# Redesigning a nanobody against a bacterial YcgL domain

Our target was the bacterial YcgL domain-containing protein CSA09_01350.

Target sequence: MQCTVYKSTKKQDAYIYIAIKDDFSCVPESLLKLFGEPVHVMDLDLQPERKLAQEKTAEVLQNLGEQGWHLQMPRENNWGMIKH

Starting nanobody, numbered sequentially along the chain: QVQLVESGGGPVEAGGSLRLSCAASGRTFERYRMAWFRQAPGKEREFLSVLSVKTNRSSIADSVKGRFTMSRDPAKITVYLQMNGLKPEDTAVYYCAALDSEEARKSSGGRPKRDWGQGTQVTVSS

Modelled complex:
Amino acid sequence: MQCTVYKSTKKQDAYIYIAIKDDFSCVPESLLKLFGEPVHVMDLDLQPERKLAQEKTAEVLQNLGEQGWHLQMPRENNWGMIKH
Amino acid sequence: QVQLVESGGGPVEAGGSLRLSCAASGRTFERYRMAWFRQAPGKEREFLSVLSVKTNRSSIADSVKGRFTMSRDPAKITVYLQMNGLKPEDTAVYYCAALDSEEARKSSGGRPKRDWGQGTQVTVSS
């Protein structure tokens, strides 16, 4: 599945995956306010067998298909109010 | 809520083509992100394609990339799935789904509700 990865400007090491490049229309506004202005990192062809450093590929693909986005938080992050 | 009616399914020989249609109701069609899924007997529902009605931009699953194409016709309030090079493995019930992008934006980060059609059967014979 093609997707695009963006970096948070407000939270170090937070990333969001978007199913349709540059289309944030289905991302909750409250999430975007906390995430800040997204900065493009890469376009990604996410295959089911591809291994991601800090995420489960199957979970990313499910979220991209079901809701159009997936939020990757740093492991030590305590953004307890923001959930997938 | 939006009502969705899929059509265009049926029997087809392997290597053949079909075009599925999903007619939607409502004046907010441009706000919708439309998607196609399929479910074969005994399997989980599989994502195939998503399209933003407003921008006509789309994304497609690797399993059908190069064979299936999603498109829209705003005048008919309809999205399509063009299926080429059909294989027996493509046999499934095909579902259209709609997600209202404005309601998704207003959500508290939870998974937004989708509206689903009743599905159309596609049967590919060898």

Every structure and every effect on binding described here was a computational prediction, not an experimental measurement.

## 1. S58P + S101R

The first design, with S58P + S101R in the nanobody, was strongly disfavored by the calculation. In the starting model, binder S58 in CDR2 had only grazed target I20, while S101 in CDR3 had rested against target S25. Afterward, no reliable complex could be modelled. Proline may have strained the backbone, or arginine may have been too large. The starting nanobody remained our reference, the design to beat.

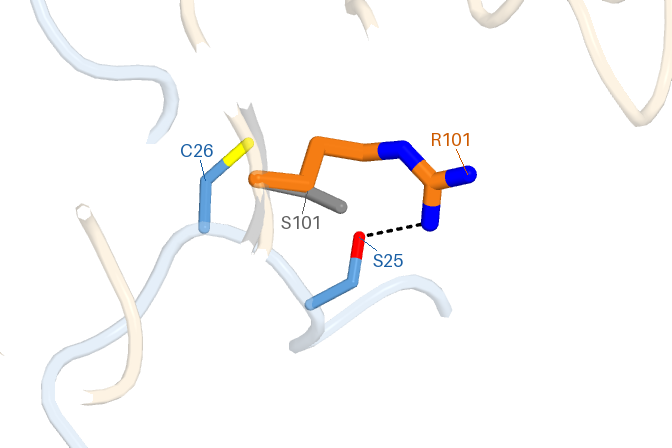
S101R is shown beside target S25 and C26, with the old side chain in gray, the new one in orange and target residues in blue. Here and below, any dashes link polar atoms that lie close in one sampled model; the discussion ignores those that don't recur across predictions.

## 2. S52H + S59M

Next came S52H + S59M, predicted to be very damaging. Both serines belonged to the binder's CDR2: S52 had lain at the edge of target I20 and D23, and S59 had hydrogen-bonded to the backbone of target Q2. The variant had no dependable binding mode. Methionine lacks the hydroxyl for that bond, and either larger side chain might have crowded the interface. The serines stayed.

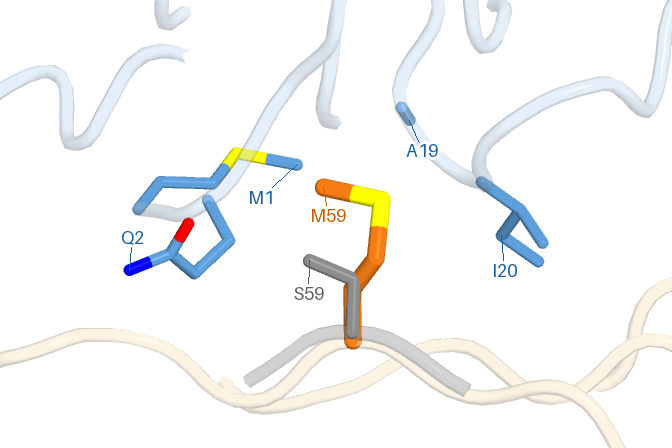
S59M is overlaid on the earlier design's pose, near target M1, Q2, A19 and I20.

## 3. R33H + S101T

The calculation favored R33H + S101T. In CDR1, binder R33 had formed a salt bridge with target D23 and leaned on I20 and C26. Histidine instead hydrogen-bonded to target D23 and S25, still touching C26. Binder T101 sat against target S25, as the serine had. Elsewhere, binder R57 and L99 lost their packing against target K21 and C26, respectively.

So the salt bridge was dispensable here. A compact ring that can donate and accept hydrogen bonds may have suited this polar target loop better, although threonine's extra methyl group could also have helped. This design became the reference.

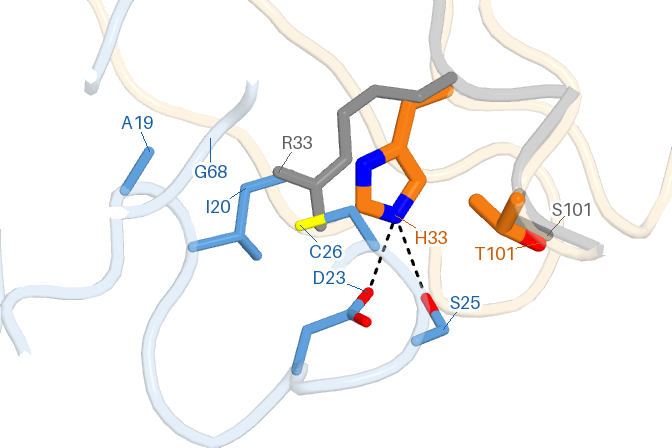
R33H + S101T is shown with target residues including I20, D23, S25 and C26.

## 4. L99E + P112N

L99E + P112N, both in CDR3, was disfavored by the calculation and set aside. Like the leucine before it, binder E99 only brushed target C26 and Q67. Binder P112 had rested on target Q67, whereas asparagine gave that up for a faint contact with C26. The lost packing may have mattered, but so may the acid, which brought negative charge toward a region already containing target E66.

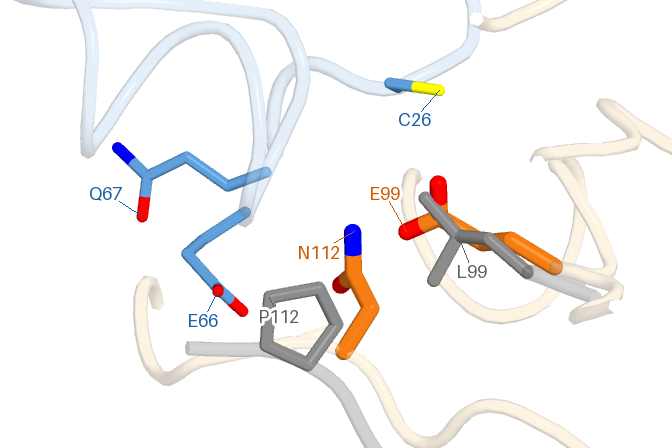
L99E + P112N is shown near target C26, E66 and Q67.

## 5. S52T + R105L

With S52T + R105L, the predicted damage was severe, and the reference stood. In that reference, binder S52 hydrogen-bonded to target D23. Binder R105, in CDR3, lay along target E29, joined to it by a salt bridge and a hydrogen bond between their backbones. The variant could not be placed on the target with confidence. Leucine cannot pair with a carboxylate, which offered a likely reason, though branching at position 52 could also have interfered.

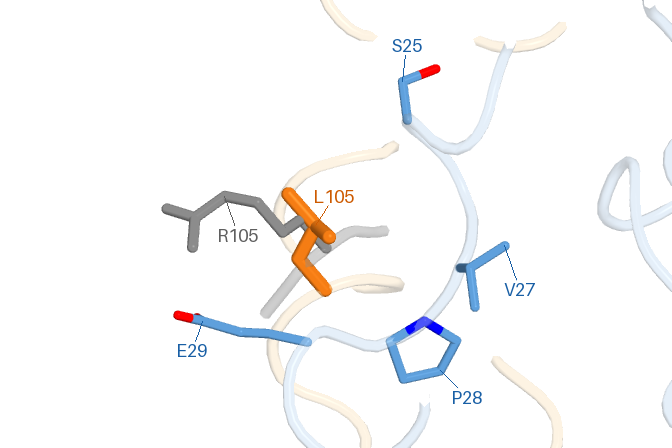
R105L is shown with target S25, V27, P28 and E29.

## 6. A104G + G110S

The CDR3 pair A104G + G110S was heavily disfavored by the calculation and was dropped. Binder A104 had nestled against target C26, but glycine merely skimmed C26, V27 and P28. Position 110 made no lasting contact in either form.

Farther away, binder H33, F37 and L99 gained packing against target I20, G65 and Q67, respectively, while a salt bridge between binder K65 and target D45 disappeared. Those gains evidently did not compensate. Alanine's methyl group may have both filled a small space and steadied the loop, though the glycine at 110 might also have been needed for the loop's shape.

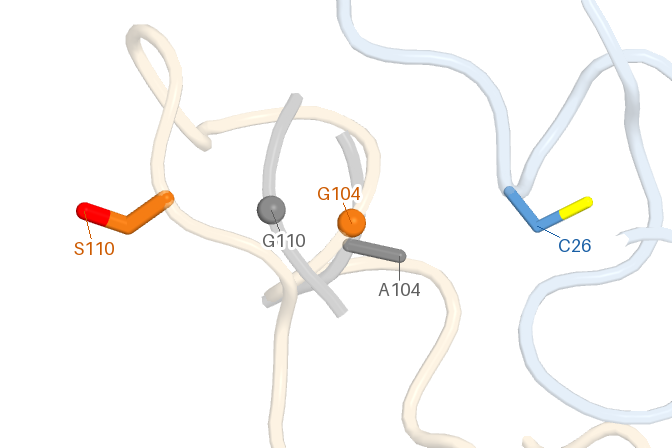
A104G + G110S is shown with target C26.

## 7. S107A + G109S

In the same loop, S107A + G109S was predicted to be highly damaging. Binder S107 had made only glancing contact with target P28 and S30, and G109 with target P28 and W69, yet the variant yielded no trustworthy complex. Such light contacts did not explain the result. Perhaps the loop needed a backbone turn at 109 that glycine makes most easily. Neither substitution was kept.

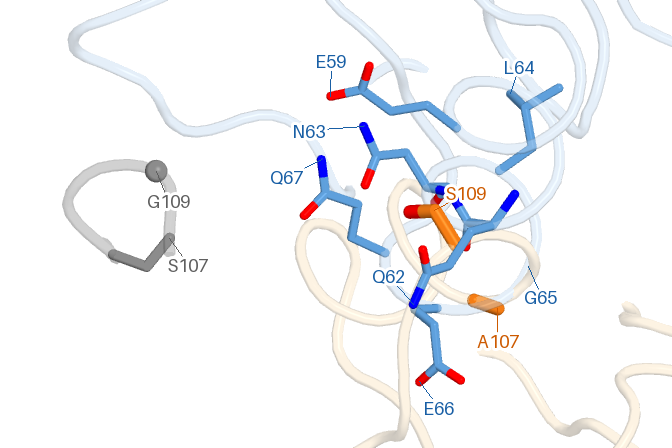
S107A + G109S is superimposed on the earlier design's pose, with target E59 and Q62 through Q67 drawn.

## 8. M34F + E102P

The calculation strongly disfavored M34F + E102P, leaving the reference unchanged. Neither binder M34 in CDR1 nor E102 in CDR3 had consistently touched the target, so lost contacts could not account for the absence of a reliable pose. The cause may have been internal. The residue at 34 usually points into a nanobody's core, where a rigid ring might fit poorly, and proline could have reshaped CDR3.

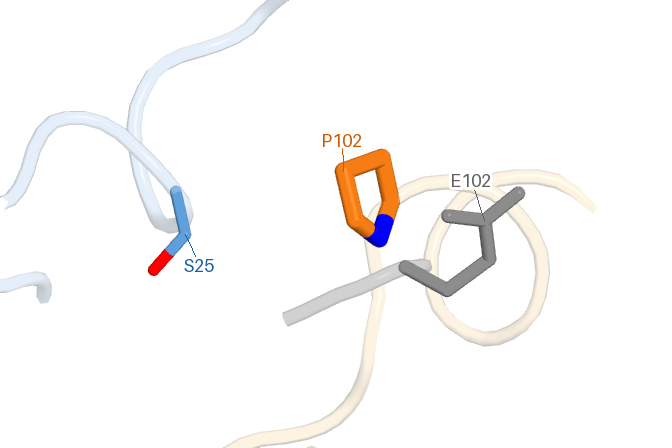
E102P is laid onto the earlier design's pose, with target S25 drawn.

## 9. L99R + S107V

L99R + S107V was predicted to be advantageous. Where leucine had scarcely reached target C26 and Q67, binder R99 hydrogen-bonded to the backbone of target E66 and lay against Q67. Binder V107 stayed peripheral, just grazing target P28. The neighbors adjusted too: binder H33 gained packing against target I20, and binder R111 gained a hydrogen bond and packing with target Q67, while binder P112 eased away from that residue.

Why might arginine have suited this spot? It offered reach, hydrogen-bond donors and positive charge near an acidic residue. It was never tried alone, however, so its share of the gain remained unknown. Both substitutions entered the reference.

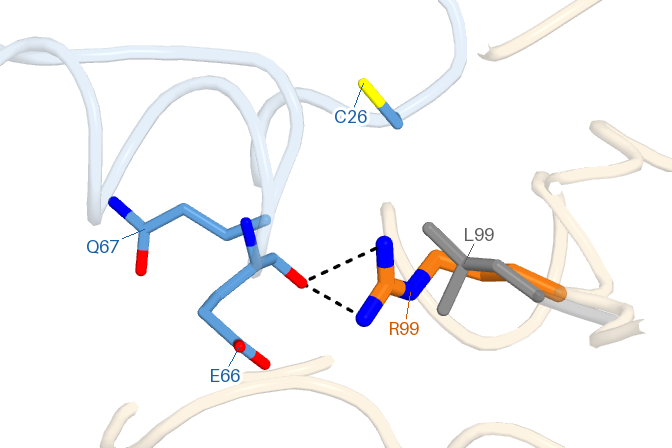
L99R is shown beside target C26, E66 and Q67.

## 10. R99G + R114F

R99G + R114F was sharply disfavored by the calculation and went no further. Both CDR3 arginines had hydrogen-bonded to the target's backbone, R99 at E66 and R114 at G65 and E66. With them replaced, no convincing complex emerged. Backbone carbonyls at the end of a helix are often free to accept hydrogen bonds, and neither glycine nor phenylalanine has a side-chain donor, which plausibly explained the loss.

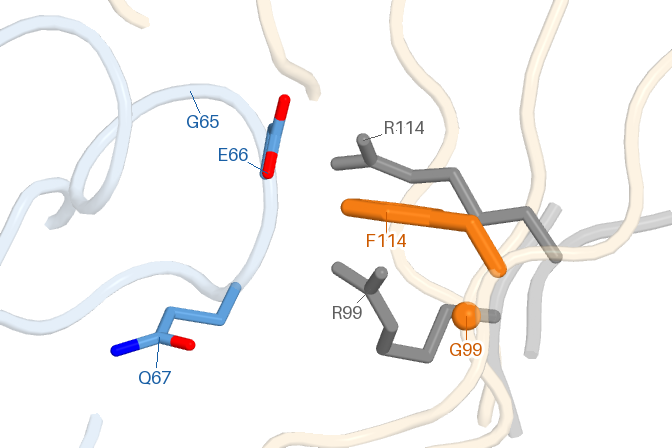
R99G + R114F is shown with target G65, E66 and Q67.

## 11. V50L + T101K

V50L + T101K was predicted to be very damaging, and the reference held. Binder V50 in CDR2 had sat against target I20, and T101 against target S25 and C26. The variant's placement was too uncertain to read new contacts. Both substitutions lengthened side chains that already reached the target, so crowding was a reasonable guess. It also fitted the first design, which had put another long, basic residue at 101.

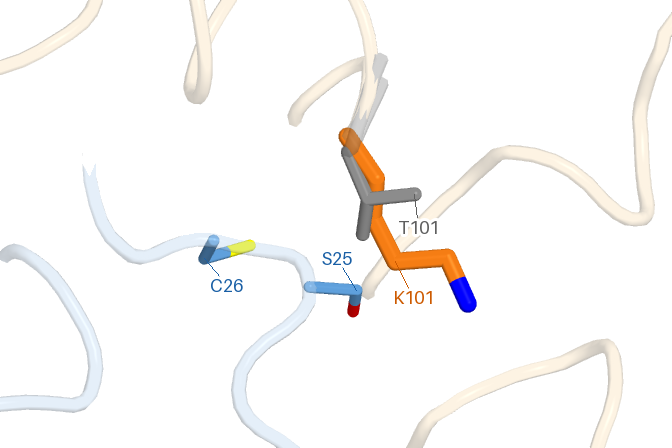
T101K is shown next to target S25 and C26.

## 12. H33Q + M34F

H33Q + M34F was also strongly disfavored by the calculation and discarded. Binder H33 had packed against target I20 and C26 while hydrogen-bonding to D23 and S25; the variant had no well-defined pose. Glutamine can form hydrogen bonds, but may have been a poor stand-in for the flat ring. However, M34F had now appeared in two heavily disfavored designs, so it could have been responsible by itself.

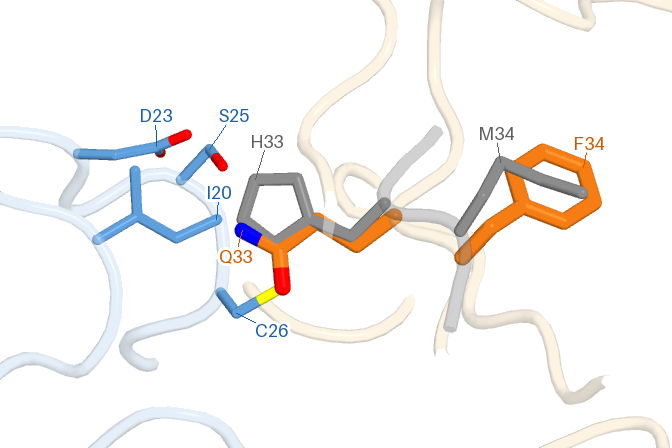
H33Q + M34F is shown with target I20, D23, S25 and C26.

## 13. S58I + S59Y

Back in CDR2, S58I + S59Y was predicted to be severely damaging. In the reference, binder S58 had no persistent target contact, while S59 hydrogen-bonded to the backbone of target Q2 and A19. The variant gave no credible complex. Tyrosine has a hydroxyl too, but holds it much farther out, so it probably could not reproduce serine's close approach. Both serines were retained.

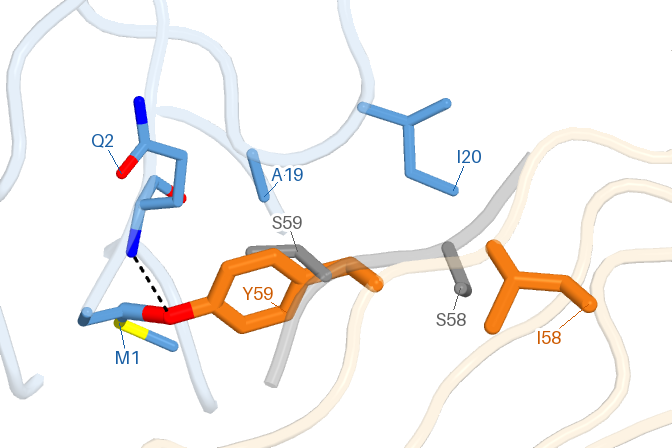
S58I + S59Y is shown near target M1, Q2, A19 and I20.

## 14. R105L + R111D

The calculation disfavored R105L + R111D by a wide margin. Binder R105 had touched target S25 and paired with E29, while R111 had hydrogen-bonded to target N63 and Q67 and stretched along E66 and Q67. No reliable arrangement was found afterward. The pair removed the charged partner of target E29 and put an acid near target E66, and either could have been costly. The reference kept its arginines.

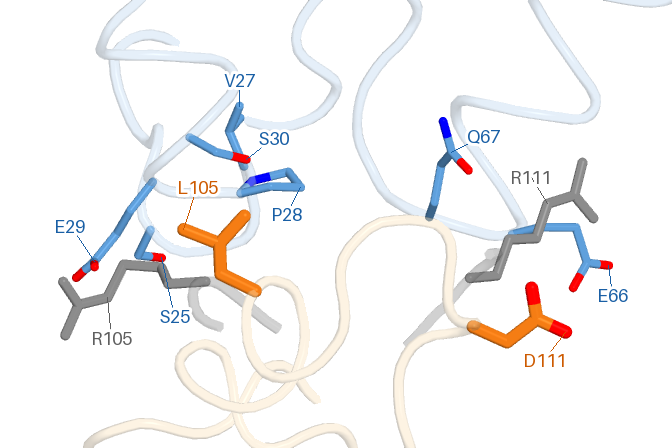
R105L + R111D is overlaid on the earlier design's pose, with target residues including S25, E29, E66 and Q67.

## 15. N56G + P112S

N56G + P112S was favored by the calculation and became the reference. Binder position 56, in CDR2, made no stable target contact before or after. Binder P112 had by now only a marginal contact with target Q67, and serine had no steady contact at all. The contacts therefore did not explain the gain. Either substitution might have let its loop settle more comfortably, but that remained speculation.

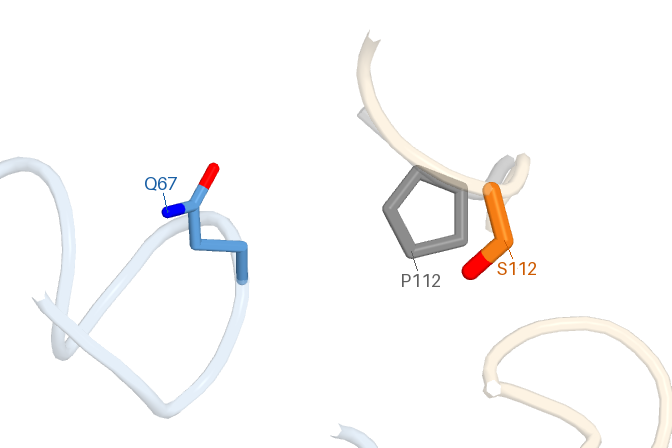
P112S is shown with target Q67.

## 16. R99N + T101I

R99N + T101I was predicted to be very damaging and was not adopted. Locally, little seemed different: binder N99 still hydrogen-bonded to the backbone of target E66, and I101 still rested on target S25. Elsewhere, binder R114 gained packing against target E66, and binder S52 lost its hydrogen bond to target D23.

Preserving the local contacts was thus not enough. Arginine's charge may have mattered beyond its hydrogen bond, or the bulkier, nonpolar isoleucine may have disturbed the fit against the target's polar loop.

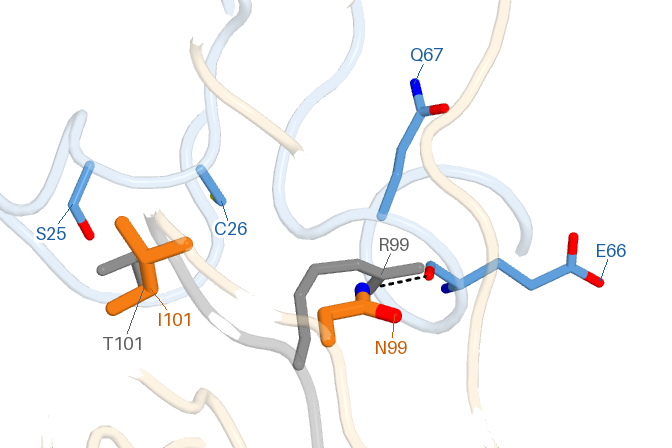
R99N + T101I is shown with target S25, C26, E66 and Q67.

## 17. R57G + S59F

The calculation disfavored R57G + S59F, so the reference stayed. Binder R57 had lain against target I20 and hydrogen-bonded to the backbone of K21, whereas glycine hardly reached I20. Binder F59 exchanged serine's bond to the target Q2 backbone for packing against target M1, Q2, A19 and L64.

Binder T101 also gained contact with target C26, but binder H33 lost its packing on target I20, S52 its hydrogen bond to target D23, and K65 its salt bridge to target D45. A large ring could therefore be accommodated at 59, at least alongside G57, but the added packing apparently did not repay what was lost.

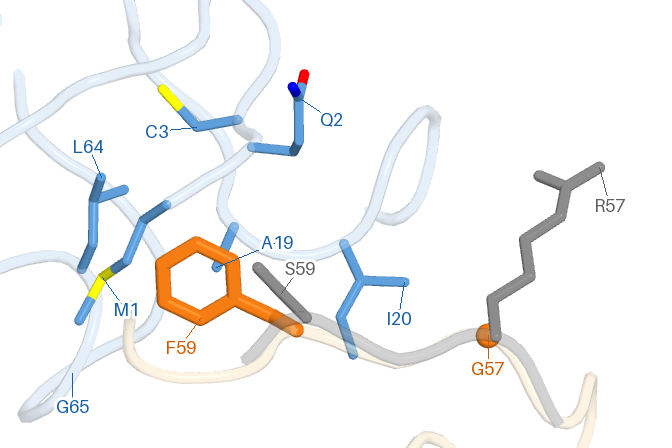
R57G + S59F is shown with target residues including M1, Q2, A19, I20 and L64.

## The best design and what the predictions favored

The best design overall was design 15, which carried R33H + N56G + L99R + S101T + S107V + P112S. The calculation strongly favored it over the starting nanobody, and its interface was modelled with confidence.

Final sequence: QVQLVESGGGPVEAGGSLRLSCAASGRTFERYHMAWFRQAPGKEREFLSVLSVKTGRSSIADSVKGRFTMSRDPAKITVYLQMNGLKPEDTAVYYCAARDTEEARKVSGGRSKRDWGQGTQVTVSS

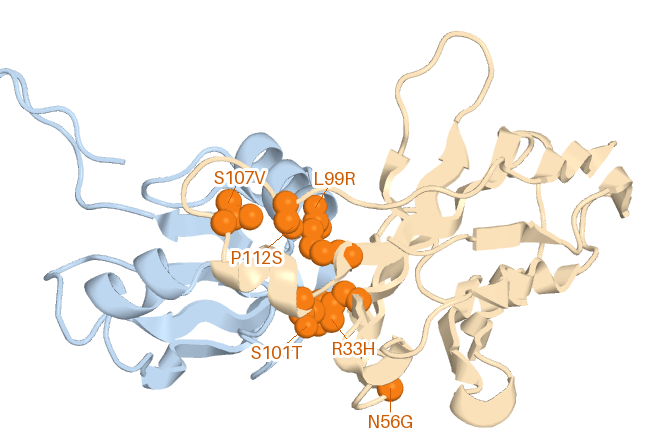
The whole final complex is shown with the target in pale blue, the binder in pale orange and the side chains that differ from the start as orange spheres.

So what did this target want from a binder? Because substitutions came in pairs, the lessons for single positions were inferences. First, the predictions favored long, positively charged hydrogen-bond donors in CDR3. Binder R99, R111 and R114 engaged the target stretch from N63 to Q67, and R105 paired with target E29. The binder's framework followed the same pattern, with R45 and K65 forming salt bridges to target E66 and D45, while binder F47 covered target M1 and G65. These framework positions were never varied.

Second, the predictions favored compact side chains against the target loop from I20 to C26. Binder H33, S52 and T101 supplied polar groups there, and V50 and A104 supplied modest nonpolar surfaces. Nearby, binder R57 and S59 provided hydrogen bonds to the target's backbone.

The changes to avoid, as far as predicted binding went, were removing these interface arginines, introducing acids near target E66, and putting large side chains at binder positions 59 or 101. Designs with new prolines at 58 or 102, phenylalanine at 34, or serine in place of G109 or G110 were also disfavored. Together with the gain from N56G + P112S, they suggested that residues shaping the loops deserved attention even when they hardly touched the target.